# Substitutions in a nanobody against acylphosphatase

The target is acylphosphatase from Euryarchaeota: MAQARAHVLFFGRVQGVFFRDNTCKKAEETGVTGWVRNVPDGSVEAVFEGEEESVKALIEWCATSQPNARVERHEGRWERPTGEFAGFDIRR

The starting nanobody, numbered sequentially rather than by an antibody scheme: QVQLVESGGGLVQPGGSLRLSCAASGFTFSDYYMIWVRQAPGKGPEWIAYISEGGSIMRDDSTKGRFTISRDNAKNTLYLQMTSLKPEDTALYYCARSPTIGAGFDYRGPGTQVTVSS

Predicted starting complex, target first:
């Protein structure tokens, strides 16, 4: 299965709503590695790496299905996978 | 009937700029993700960027921010602004639509040729 890496910013009501915790839990359930953090401008930044379909599904879940959050839009890029992550972390 | 028609390609020198357009008809443009894809001779298709119905954008990092996707839902038109063009950007560029991030595209246009050469 093809590997993919995405670097994504989520905008909207995304901080203070357990976004990072829920992202980490969903990523672990689907085998996606990487990290998520709050950005001082109010957005949430994440890097997702894993099987392409799982990464796409995680982006869609975060954009449409995060409990307590309201994602107004997301922006990002698809990057070359590196294999650098052992798991999924919440970063400061 | 769904139609996507690209325009704006041509021959350009390295470092130049082009703006590609994709005119859409036969469907509710504002309900779909729209995608720019390129295909160089002898290579597989390479997607460049998508833009969602709500304006969410994902782009391929290989273009290093030189390409900007946008849409005008009032005009049913998708755009790709290309700058700092390089010979390796030479390809057939086409637009496509998709219902979601995870779906493959279901319709594409015939494409417009971009040739970057000295």
């Amino acid at each position: 299965m093809a590997q993919a890496r995405a670097h994504v910013l989520f905008f909207g009501r995304v901080q203070g709503v357990f976004f990072r915790d829920n992202t980490c839990k969903k990523a672990e359930e689907t085998g996606v590695t990487g990290w998520v953090r709050n950005v001082p401008d109010g957005s949430v930044e994440a890097v997702f790496e894993g099987e392409e379909e799982s990464v796409k599904a995680l982006i869609e879940w975060c954009a449409t299905s995060q409990p307590n959050a309201r994602v107004e839009r997301h922006e990002g890029r698809w990057e070359r996978p590196t294999g650098e992550f052992a798991g999924f972390d919440i970063r400061r | 009937q769904v139609q996507l028609v690209e325009s704006g390609g041509g021959l350009v020198q390295p470092g130049g700029s082009l703006r590609l357009s994709c005119a859409a008809s036969g469907f509710t443009f504002s309900d779909y993700y729209m995608i720019w894809v390129r295909q160089a001779p002898g290579k597989g298709p390479e997607w460049i960027a998508y833009i969602s119905e709500g304006g969410s954008i994902m782009r391929d990092d290989s273009t290093k921010g030189r390409f900007t996707i946008s849409r005008d839902n009032a005009k049913n038109t998708l755009y790709l602004q290309m700058t700092s063009l390089k010979p390796e950007d030479t390809a057939l560029y086409y637009c496509a639509r998709s219902p979601t991030i995870g779906a493959g595209f279901d319709y594409r246009g015939p494409g417009t040729q971009v040739t970057v050469s000295s």

All complexes here are computer models, and the binding outcomes are predictions, not measurements.

## CDR2 along the target's strand

The first trial is Ser56Trp + Ile57Tyr, in the binder's CDR2. Ser56 rests against target His74 and hydrogen-bonds to its side chain and backbone, while Ile57 forms backbone hydrogen bonds with target His74 and Gly76. Put simply, the pair is predicted to make this binder stick less tightly. No reliable pose emerges, and the starting design remains the running best.

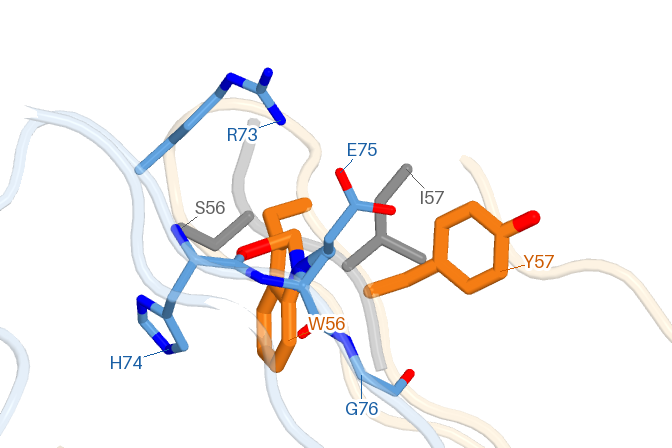
Ser56Trp + Ile57Tyr near target His74 and Gly76, with old side chains gray, new ones orange and target residues blue. In every panel, a dashed line is a polar contact in that particular model; the text counts only contacts that most of the models share.

Ile57Arg + Arg59Lys changes Ile57 along with a residue whose backbone pairs with target Gly76 and Trp78. According to the prediction, this variant binds worse than the running best. Its placement is uncertain, so contacts cannot explain why.

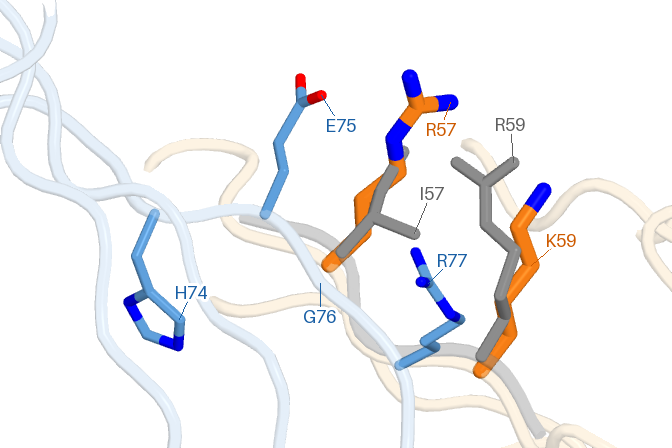
Ile57Arg + Arg59Lys beside target His74 through Arg77.

Arg59Lys + Ile101Ser combines the same lysine with a change in CDR3, where Ile101 lies against target Lys56 and Glu60. When both are introduced, the modeled complex is weaker. There is no dependable pose, and neither substitution can be singled out.

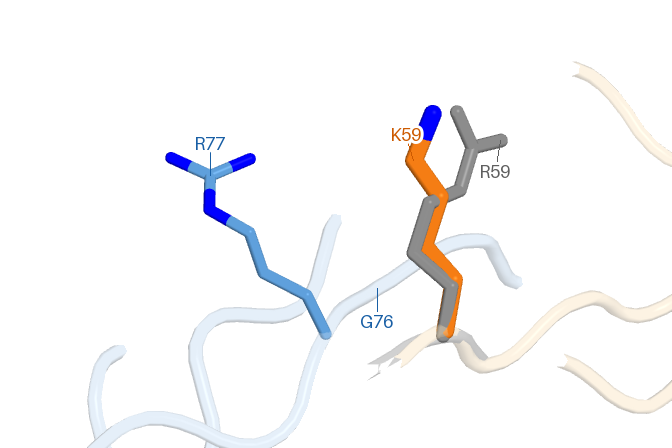
Arg59Lys beside target Gly76 and Arg77.

Ile57His alone replaces the residue paired with target His74 and Gly76. It is expected to make the binder stick less tightly. The pose is unresolved, but the result suggests that a side chain can matter even where the contacts run through the backbone.

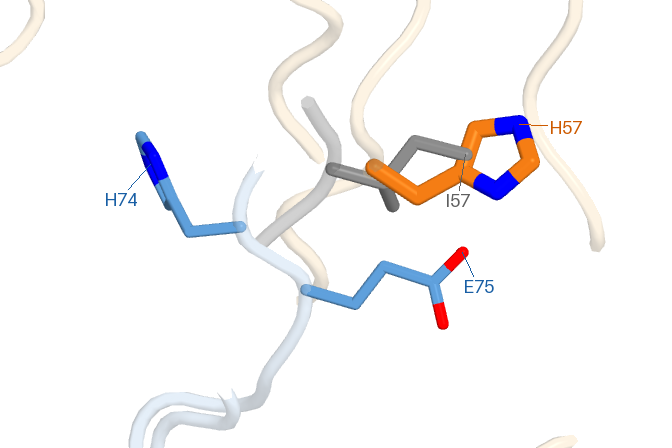
Ile57His, overlaid on the earlier pose, near target His74 and Glu75.

In Gly54Asn + Thr100Ser, the glycine has no lasting target contact and the threonine only grazes target Glu60. The variant is predicted to bind better and becomes the running best. Asn54 hydrogen-bonds to the backbone of target Glu72, Ser100 still grazes Glu60, and binder Ile101 gains contact with target Ile59. The new hydrogen bond plausibly helps, though the substitutions are not tested separately.

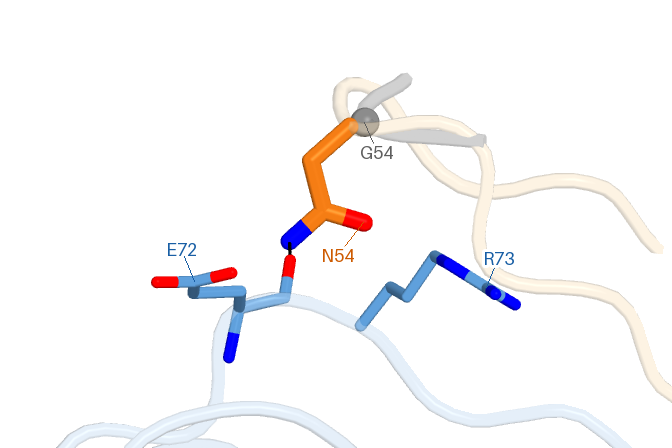
Gly54Asn beside target Glu72 and Arg73.

Ser56Tyr + Arg59Ser replaces the serine bonded to target His74 and the arginine paired with target Gly76 and Trp78. With these introduced, the computed complex is far weaker. It has no settled pose; a ring may be too bulky for the serine's place.

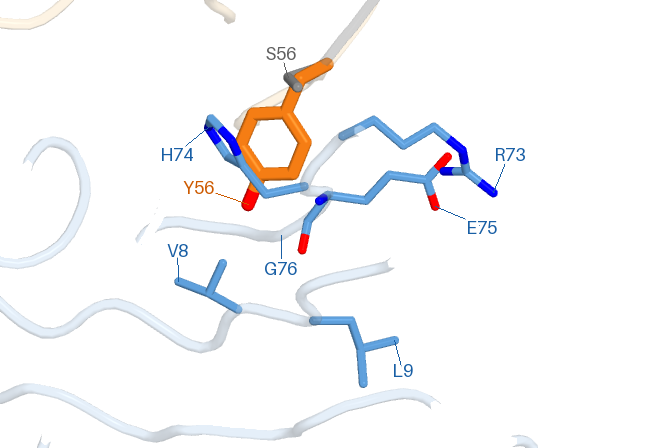
Ser56Tyr, overlaid on the earlier pose, near target Arg73 and His74.

Arg59Lys + Ser100Asp changes that same arginine and the serine at the edge of target Glu60. Put simply, the binder is predicted to stick far less tightly. Aspartate might repel the glutamate, but no trustworthy pose supports this, and the lysine could also be responsible.

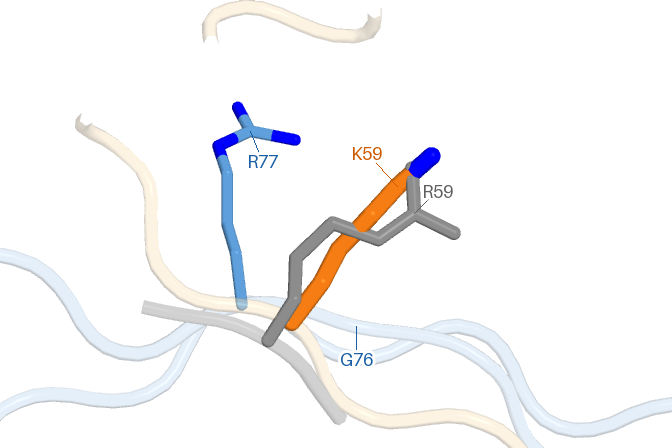
Arg59Lys with target Gly76 and Arg77.

Glu53Gln + Asn54Arg alters binder Glu53, which has no steady partner, and the asparagine bonded to target Glu72. According to the prediction, the variant binds worse than the running best. Gln53 remains unengaged, and Arg54 merely brushes target Ala63 and Val71. Losing the hydrogen bond is a likely cost.

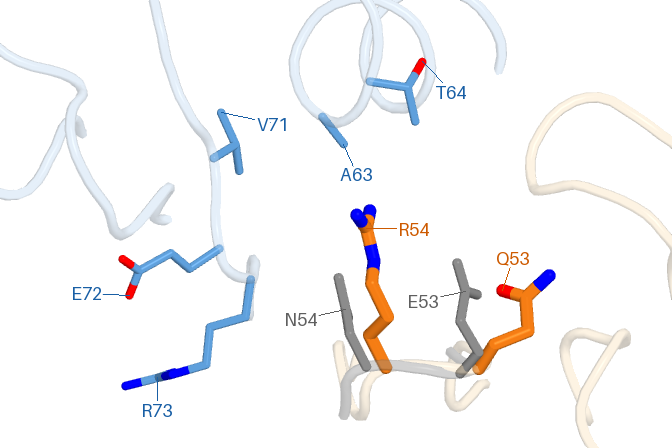
Glu53Gln + Asn54Arg near target Ala63, Val71 and Glu72.

Tyr33Met + Arg59Tyr changes a CDR1 residue that lightly touches target His74, plus the arginine paired with target Gly76 and Trp78. When they are introduced, the modeled complex is tighter, and both are carried forward. Met33 makes no lasting contact. Tyr59 keeps the backbone pairing and lies against target Arg77, which also gains a hydrogen bond from binder Thr63. An aromatic ring probably suits that arginine better than another positive charge does, although Met33 may contribute.

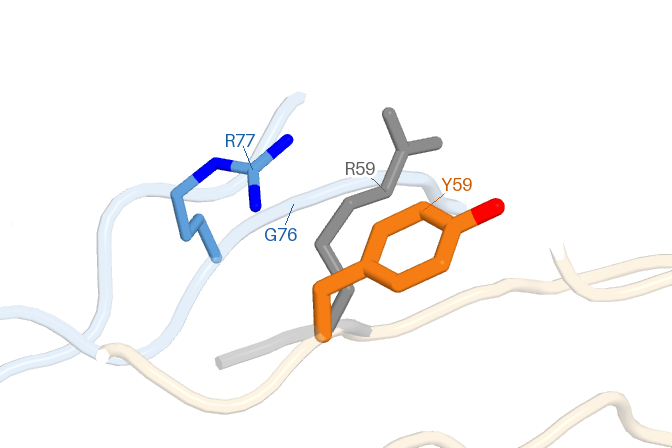
Arg59Tyr beside target Gly76 and Arg77.

## CDR3 at the target's helix

In Ser100Asp + Ile101Leu, the serine grazes target Glu60, while the isoleucine packs against both Glu60 and target Lys56. The pair is predicted to make the binder stick much less tightly. Asp100 still only grazes Glu60, Leu101 contacts target Lys56 and Ile59 but leaves Glu60, and binder Thr63 loses its bond to target Arg77. Charge repulsion, altered side-chain branching or both could be responsible.

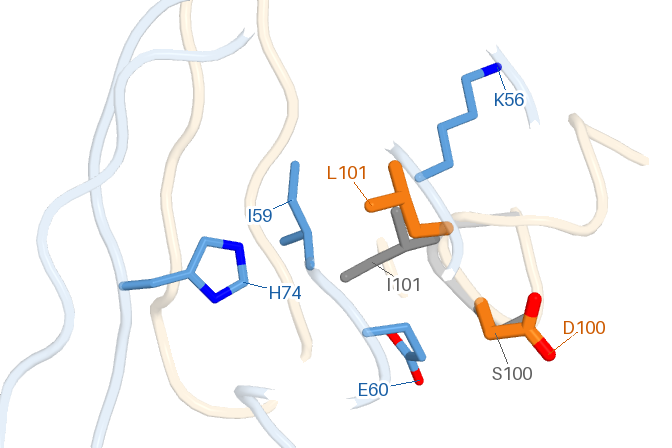
Ser100Asp + Ile101Leu near target Lys56, Ile59 and Glu60.

Gly102Val replaces a glycine that only skims target Glu53, Lys56 and Glu60. According to the prediction, this variant binds far better, and it becomes the running best. Val102 nestles against target Lys56, Ala57 and Glu60, and binder residues 101 and 102 both gain backbone hydrogen bonds to Glu60. Valine likely fills space against the helix while making the loop less flexible.

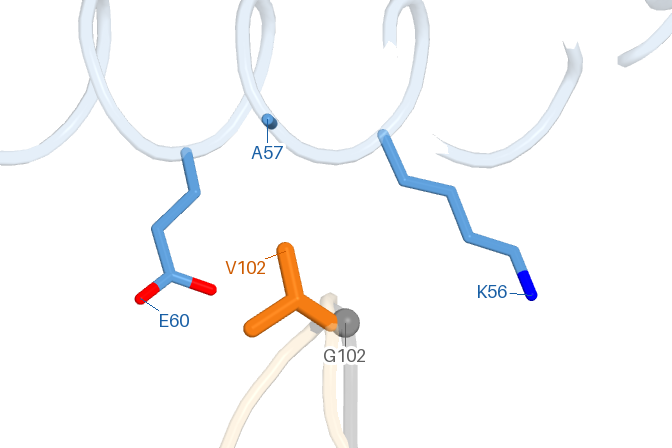
Gly102Val beside target Lys56, Ala57 and Glu60.

## Around target His74 and the neighboring helix

Tyr50His changes a CDR2 tyrosine that hydrogen-bonds to target His74. When it is introduced, the predicted complex is far weaker. Binder His50 scarcely reaches His74, suggesting that the shorter side chain cannot span the gap bridged by tyrosine's hydroxyl.

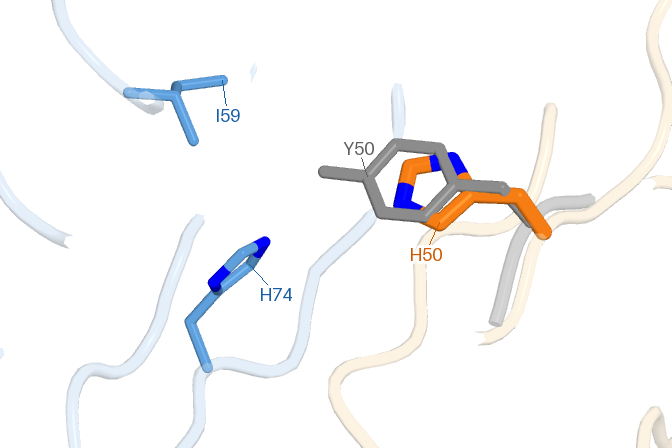
Tyr50His near target Ile59 and His74.

Ile57Tyr now comes alone, at the residue paired with target His74 and Gly76. Put simply, the binder is expected to stick about as before, so Ile57 stays. Tyr57 preserves the pairing and adds packing and a hydrogen bond with target Glu75. Binder Ser56 gains contact with target Arg73, while binder Met58 loses contact with target His74. These gains and losses may cancel.

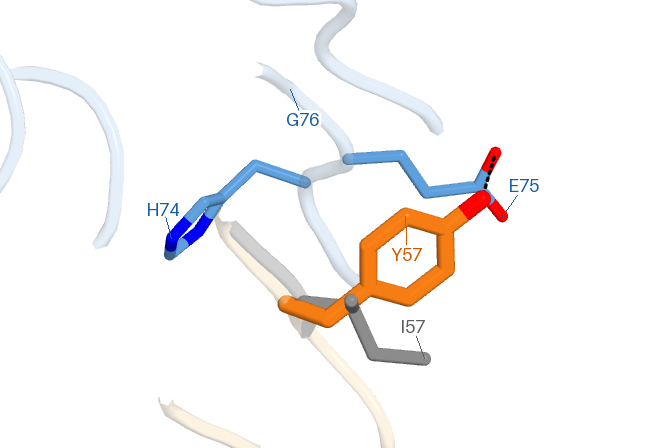
Ile57Tyr beside target His74, Glu75 and Gly76.

Ser56Gln + Val102Tyr replaces the serine bonded to target His74 and the valine seated on target Lys56, Ala57 and Glu60. The variant is predicted to bind far worse than the running best. It cannot be placed reliably, and either larger side chain might crowd the interface.

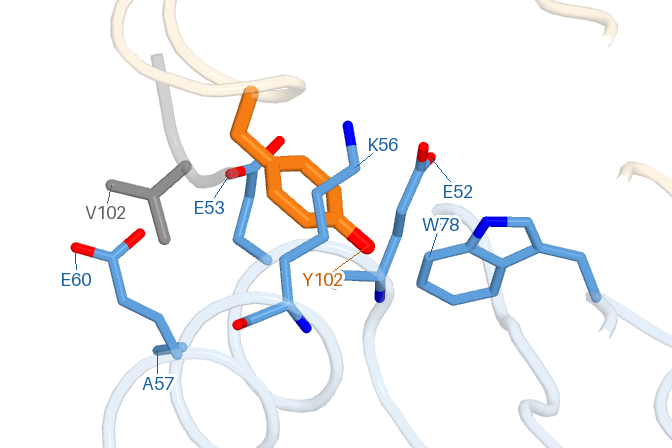
Val102Tyr, overlaid on the earlier pose, near target Lys56, Ala57 and Glu60.

Tyr50Asn returns to the tyrosine bonded to target His74. With asparagine there, the computed complex is much weaker. No convincing pose results. As with histidine, a polar group seems insufficient without tyrosine's reach.

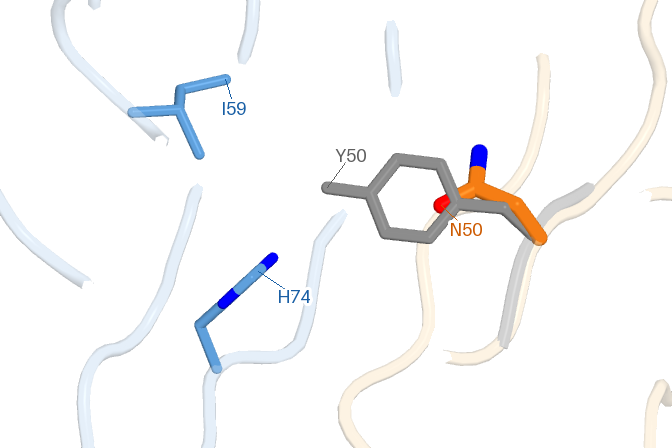
Tyr50Asn, overlaid on the earlier pose, near target Ile59 and His74.

Asn54Tyr + Ile57Lys changes residues that bond to the target's backbone, the first at Glu72 and the second at His74 and Gly76. Together they are predicted to make the binder stick less tightly. Lys57 keeps its pairing, but Tyr54 only brushes Glu72. This again points to the asparagine's hydrogen bond, without isolating it.

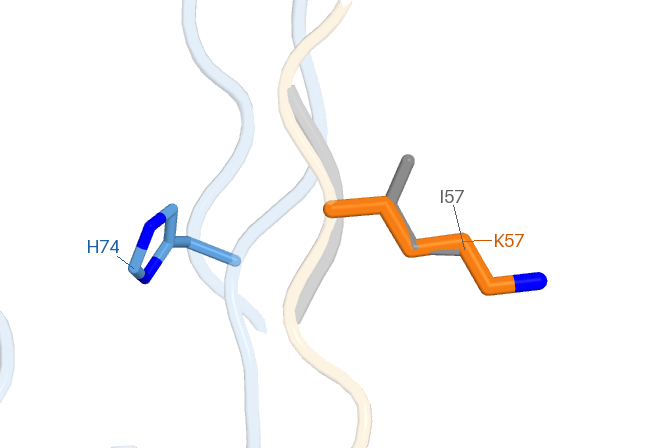
Ile57Lys beside target His74.

Ser56Phe + Tyr59Arg replaces the serine at target His74 and the tyrosine paired with target Gly76 and Trp78. According to the prediction, the variant binds far worse than the running best. Its pose is uncertain; bulk at position 56 and positive charge near target Arg77 are both plausible causes.

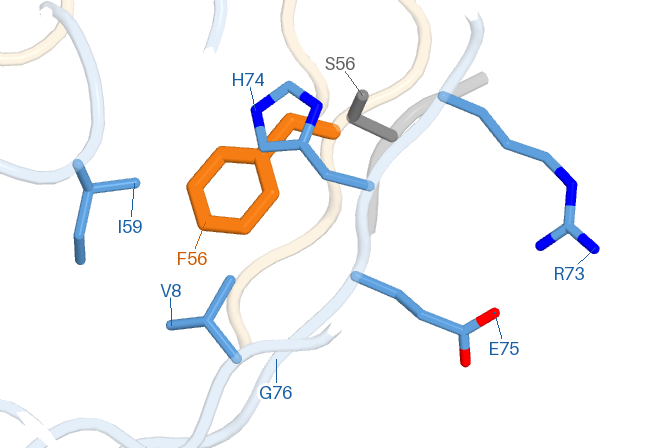
Ser56Phe near target Val8, Arg73 and His74.

Ser56Gln changes only the serine, with its bonds to the backbone and side chain of target His74. When it is introduced, the modeled complex is far weaker. Again no reliable pose appears. Glutamine can also form hydrogen bonds, so serine's small size probably matters.

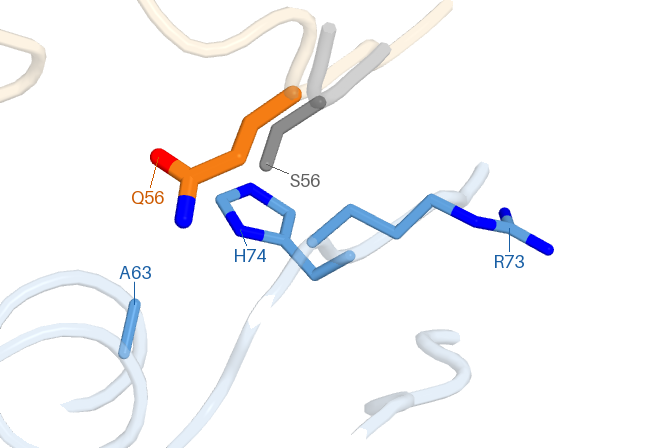
Ser56Gln near target Ala63, Arg73 and His74.

## The whole interface

The overall best carries Tyr33Met + Gly54Asn + Arg59Tyr + Thr100Ser + Gly102Val. Its interface is modeled with confidence, and it is predicted to bind far better than the start.

Its sequence is: QVQLVESGGGLVQPGGSLRLSCAASGFTFSDYMMIWVRQAPGKGPEWIAYISENGSIMYDDSTKGRFTISRDNAKNTLYLQMTSLKPEDTALYYCARSPSIVAGFDYRGPGTQVTVSS

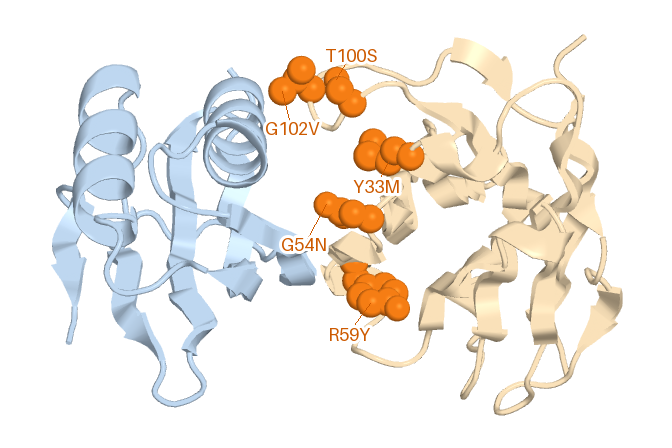
The final complex, with the target pale blue, the binder pale orange and side chains that differ from the start as orange spheres.

The predictions favor a binder that holds both the target's strand and its helix. Along the strand, binder residues 57, 59 and 61 pair with the backbone of target His74, Gly76 and Trp78, while binder Met58, never varied, packs across that surface. Target His74 appears to need the binder's long Tyr50 and small, polar Ser56. Asparagine at binder position 54 and tyrosine at 59 are also favored, though each arrives with a second substitution. On the helix, the predictions favor the binder's branched hydrophobic Ile101 and Val102 against target Lys56 and Glu60, with the clearest evidence for valine.

They disfavor larger residues at binder position 56 and shorter ones at 50. At 57, tyrosine is tolerated without benefit, while histidine is disfavored in the starting design. Evidence from paired substitutions also argues, less firmly, against positive charge at 57 or 59, aspartate at 100, and serine or leucine at 101.